# Substitutions in a minibinder against bacterial methionine aminopeptidase

The target is a bacterial methionine aminopeptidase: MTIEHASELDAMQRVGALVARTLNTMTQAVRPGVTTGELDEVAAACARAAGGRSAPQLTYDFPGFTCISVNDEIVHGIPGPRVLRDGDVVTLDVTLELDGFMADSARTVIVGTGPRGAEQLVRTAHLALEAGLAAARPGKRVRDVGAAIDRTVRSYGARVFKELSGHGIGRQLHEEPSVPNWDDPSASMVLHEGLVIAVEPMIAGRVARVVEDDDGWTYRTHNGTVAVHEEHTIMIRNGEPLILTQV

The starting minibinder: MEELEKEFSPVVLEKARKIAELMKKSKGNKELDKEIKRKILWAYNNFNLSKPKRKKFQELVYLYKEEE

All structures and binding changes here are computed predictions, not measurements.

## K18N + F47E

Problem: With the starting binder as our template, what would you expect K18N + F47E to do to binding?

Solution: Weaken it greatly, by prediction. Binder K18 forms a salt bridge with target E212, and F47 rests against target Y219. The substitutions remove a positive charge and replace an aromatic ring with an acid. Either could hurt, but the variant cannot be placed reliably, so its contacts are unknown.

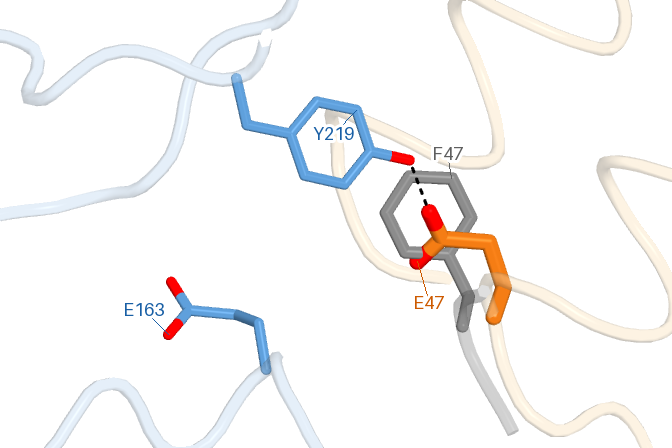
F47E near target E163 and Y219, with the old side chain gray, the new orange and target residues blue. Each close-up shows one of several predicted models, with close polar atoms joined by dashes; only those that persist from model to model count as bonds in the text.

## K18Y + R38Y

Problem: What consequence does K18Y + R38Y have?

Solution: Predicted binding becomes much weaker. The tyrosines touch target G216 and T59–D61 respectively, but the salt bridges to target E212 and D61 disappear. New hydrogen bonds from binder E14 and K39 to the target backbone apparently cannot compensate.

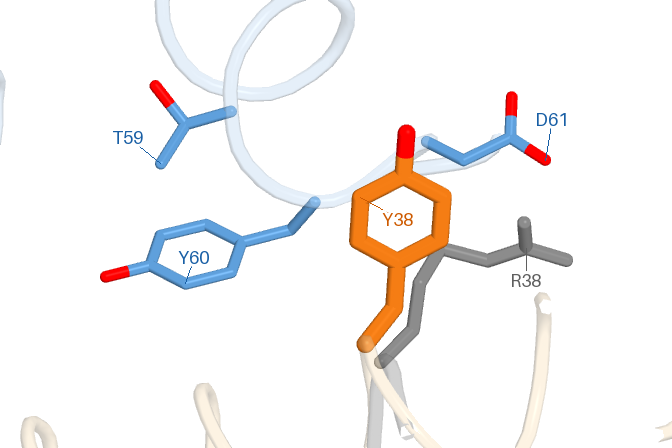
R38Y beside target T59, Y60 and D61.

## K15H + F47Y

Problem: Does K15H + F47Y make the binder stick better?

Solution: No, modelled binding worsens. Binder Y47 adds a hydrogen bond to target Y219. However, H15 offers only a hydrogen bond to target E212, whereas lysine forms a salt bridge there and reaches the target's G216 backbone. Losing that reach and charge may outweigh the gain.

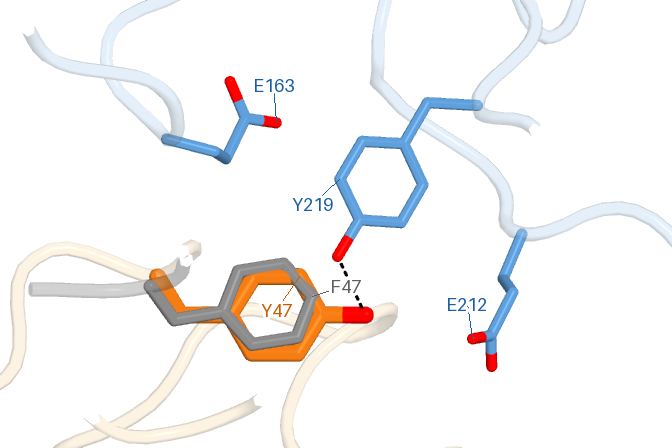
F47Y with target E163, E212 and Y219.

## R38L + N45D

Problem: What is the expected outcome of R38L + N45D?

Solution: Improved predicted binding, so this variant becomes the template. On the binder's third helix, L38 still lies against target Y60 and D61, without arginine's salt bridge. Binder D45 keeps the hydrogen bond to Y60 and the contact with target H174, and now also presses against Y60. A snugger fit around that tyrosine may explain the pair's gain.

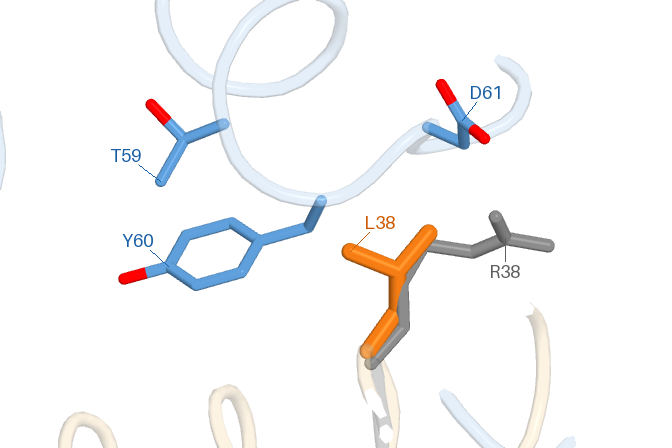
R38L beside target T59, Y60 and D61.

## W42P + N46T

Problem: What does W42P + N46T do to the interaction?

Solution: It loosens the computed interaction sharply, leaving no dependable bound structure. In the template, W42 touches target Y60, H76 and W217, while N46 hydrogen-bonds to H76. Proline is the likelier culprit, since it removes a broad ring and tends to break helices.

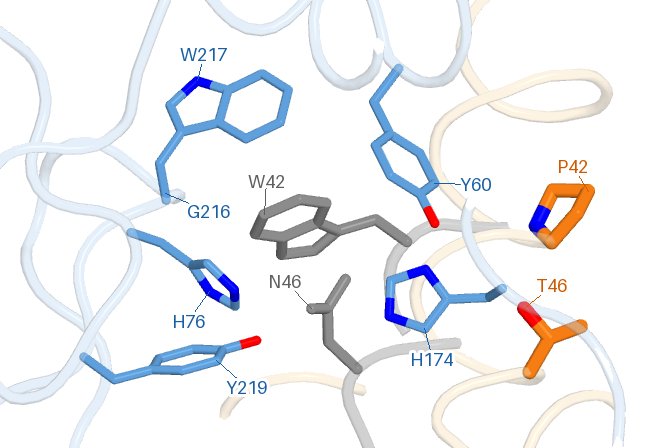
W42P + N46T laid onto the template's pose, near target Y60, H76, W217 and Y219.

## W42F + N48S

Problem: Is binding lost with W42F + N48S?

Solution: No, it is predicted to improve, and we adopt this template. Binder F42 keeps tryptophan's neighbours and trades its hydrogen bond to target Y219 for packing, while N46 gains contact with Y219 too. In the binder's loop, S48 retains the hydrogen bond to target S178 with less bulk. The smaller ring may suit this aromatic patch, though serine could contribute.

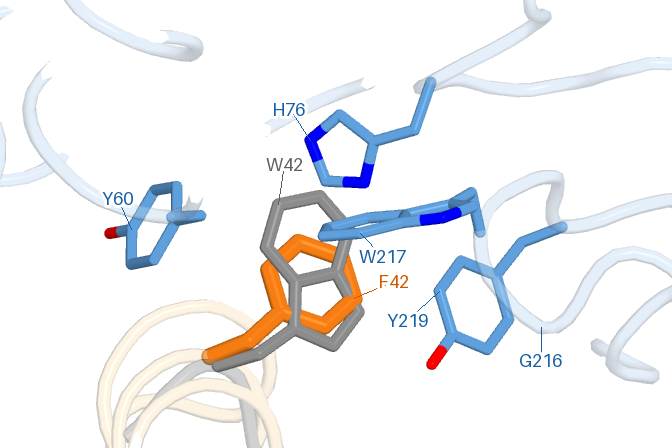
W42F among target Y60, H76, W217 and Y219.

## E14N + F42T

Problem: What would you expect from E14N + F42T, if anything?

Solution: Little change in predicted binding, so the template stays. Binder position 14 only grazes target E212 either way. T42 gives up most of the ring's packing, and binder N46 switches its hydrogen bond from target H76 to Y219. The contacts do not explain why so little is lost.

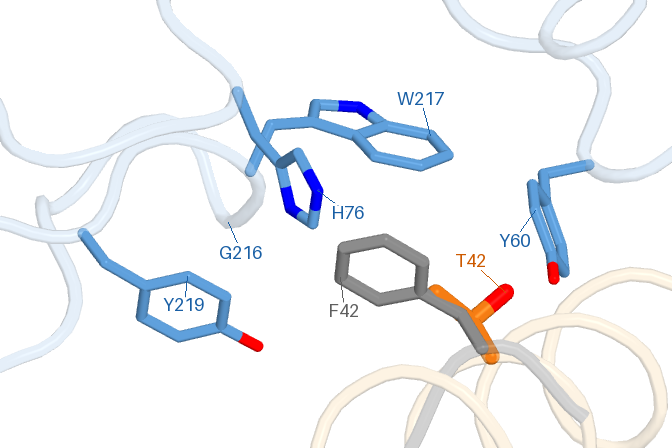
F42T among target Y60, H76, W217 and Y219.

## L38R + D45H

Problem: What follows from L38R + D45H?

Solution: Modelled binding becomes weaker, although arginine restores the salt bridge to target D61. Binder H45 keeps aspartate's partners, target Y60 and H174, while N46 loses its packing against target H76. Added bulk or a more positive helix may be responsible.

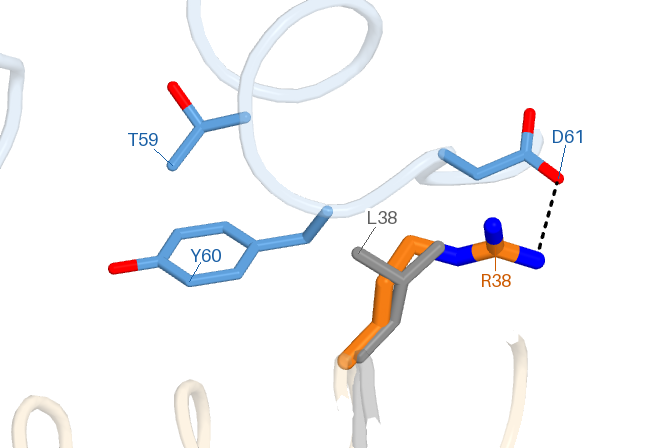
L38R beside target T59, Y60 and D61.

## K18R + N46T

Problem: In your view, does K18R + N46T help the binder stick?

Solution: Yes, predicted binding improves, and this becomes the template. On the binder's second helix, R18 preserves the salt bridge to target E212 and adds hydrogen bonds to the backbone of E212 and D213, as arginine's branched tip allows. Binder T46 loses the hydrogen bond to target H76 but still touches H76 and Y219, and F47 now meets target L164. Threonine's acceptance here supports our suspicion of proline in W42P + N46T.

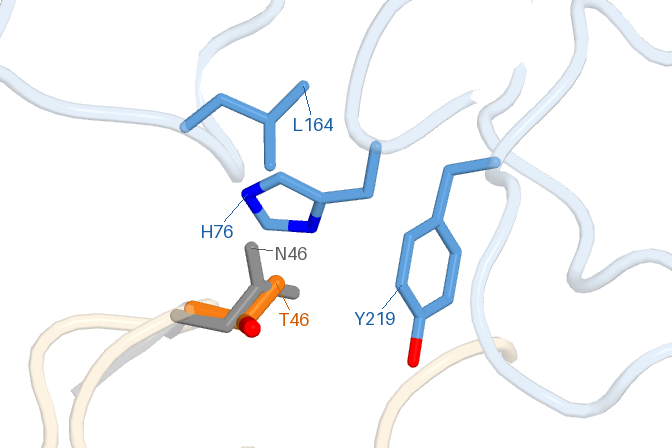
N46T with target H76, L164 and Y219.

## S9H + L38H

Problem: What outcome should we expect of S9H + L38H?

Solution: Essentially unchanged binding, as computed. Binder H9 settles against target E163, which serine only brushes. H38 keeps leucine's contact with target Y60, bonds to its backbone and touches D61. Extra contacts need not bring a gain, and the template stays.

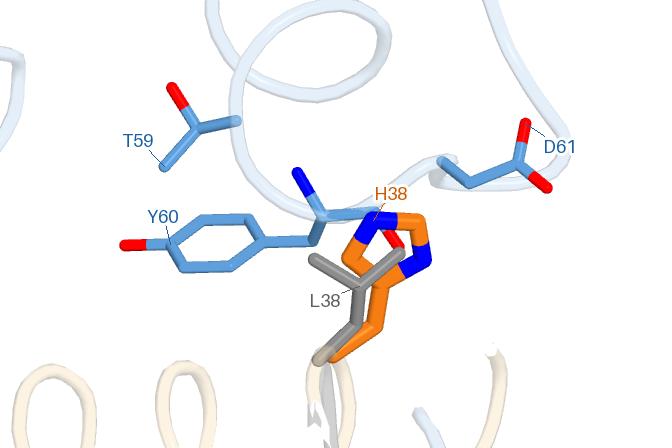
L38H beside target T59, Y60 and D61.

## L38A + F42L

Problem: How does L38A + F42L affect the interaction?

Solution: The predicted interaction holds, and neither substitution is kept. Binder A38 still reaches target Y60, while L42 retains target Y60 and W217 but loses H76 and Y219. New contacts from binder K39 to target G216 and W217 may compensate.

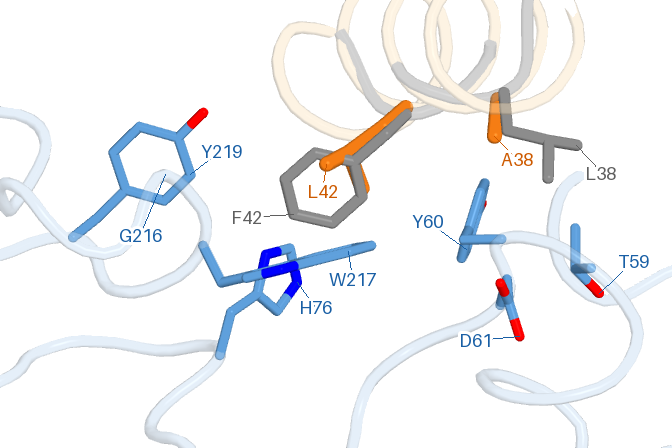
L38A + F42L near target Y60, H76, W217 and Y219.

## E21A + L38K

Problem: Is binding lost with E21A + L38K?

Solution: No, modelled binding is preserved, and the template stands. Binder position 21 has no lasting target contact either way. K38 keeps the contact with target Y60 and adds a salt bridge to D61, with no evident benefit.

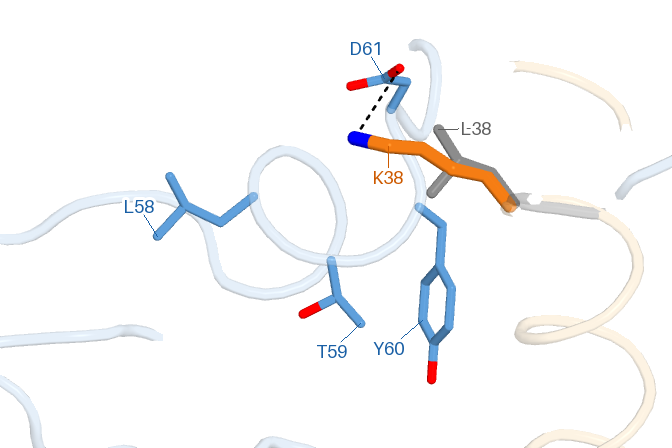
L38K beside target L58, T59, Y60 and D61.

## K6R + L38K

Problem: What might K6R + L38K do to binding strength?

Solution: Next to nothing, by prediction, so we keep the template. Position 6, on the binder's first helix, engages the target with neither side chain. K38 exchanges leucine's contact with target Y60 for a salt bridge to D61, apparently an even trade.

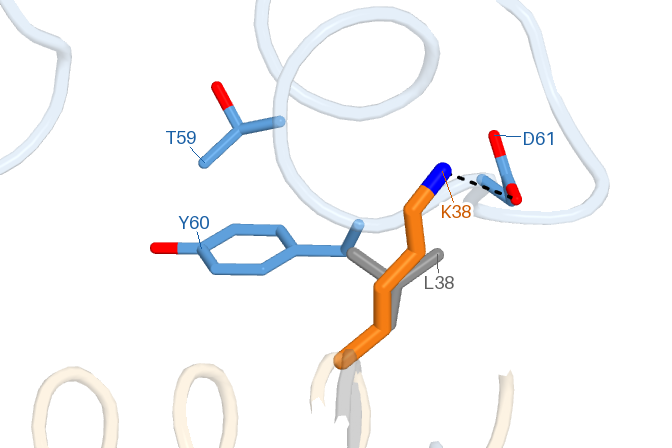
L38K beside target T59, Y60 and D61.

## L38R + K39F

Problem: What consequence does L38R + K39F have?

Solution: Computed binding becomes far weaker. In the template, L38 touches target Y60 and K39 skims target G216 and W217. Neither replacement holds a steady contact, and binder R18 loses its hydrogen bond to the target's E212 backbone. Since R38 engages the target in earlier designs, the bulky F39 is suspect, though it is not tested alone.

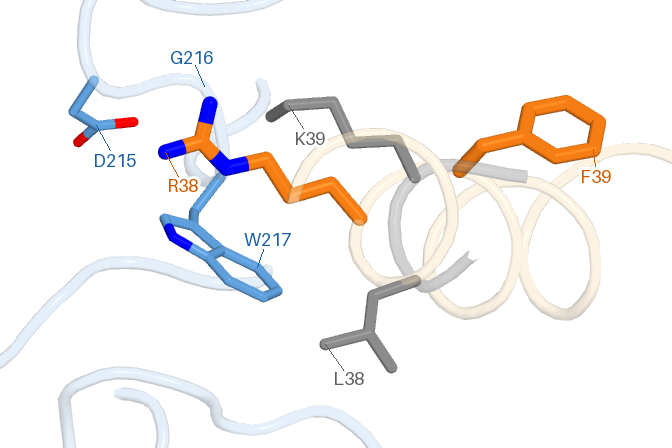
L38R + K39F near target D215, G216 and W217, with the template laid onto the variant's pose.

## V11H + L38M

Problem: Does V11H + L38M make the binder stick better?

Solution: No, predicted binding is much worse. Binder V11 nestles against target V210, V211 and Y219, whereas H11 touches target E163 instead, and the binder shifts. M38 still meets target Y60, so the likelier cause is a larger, polar ring at a hydrophobic site.

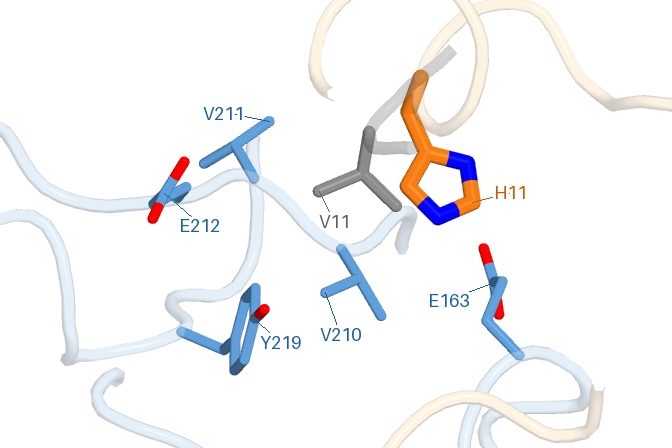
V11H with target E163, V210, V211 and Y219.

## What this target wants

The best design carries K18R + R38L + W42F + N45D + N46T + N48S and is predicted to bind far better than the start: MEELEKEFSPVVLEKARRIAELMKKSKGNKELDKEIKLKILFAYDTFSLSKPKRKKFQELVYLYKEEE

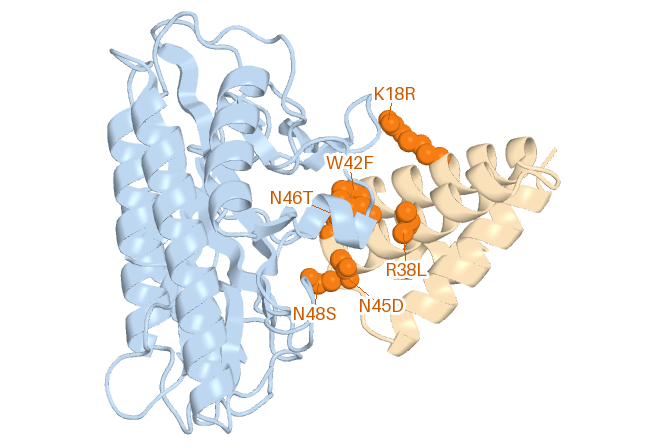
The final complex, with the target pale blue, the binder pale orange and substituted side chains as orange spheres.

On the binder's second helix, the predictions favor a small hydrophobic residue at 11 against the target's strands, and long, positive K15 and R18 around target E212 and the nearby backbone.

On the third helix, they favor L38, L41 and D45 around target Y60, with F42, T46 and F47 covering the patch around target H76 and Y219. Binder positions 38 and 42 tolerate several side chains, and a salt bridge to target D61 appears dispensable.

Because substitutions come in pairs, individual preferences remain inferences. The predictions argue against proline at 42, a polar ring at 11, an acid at 47, a bulky aromatic at 39, and removing the positive charge at 15 or 18.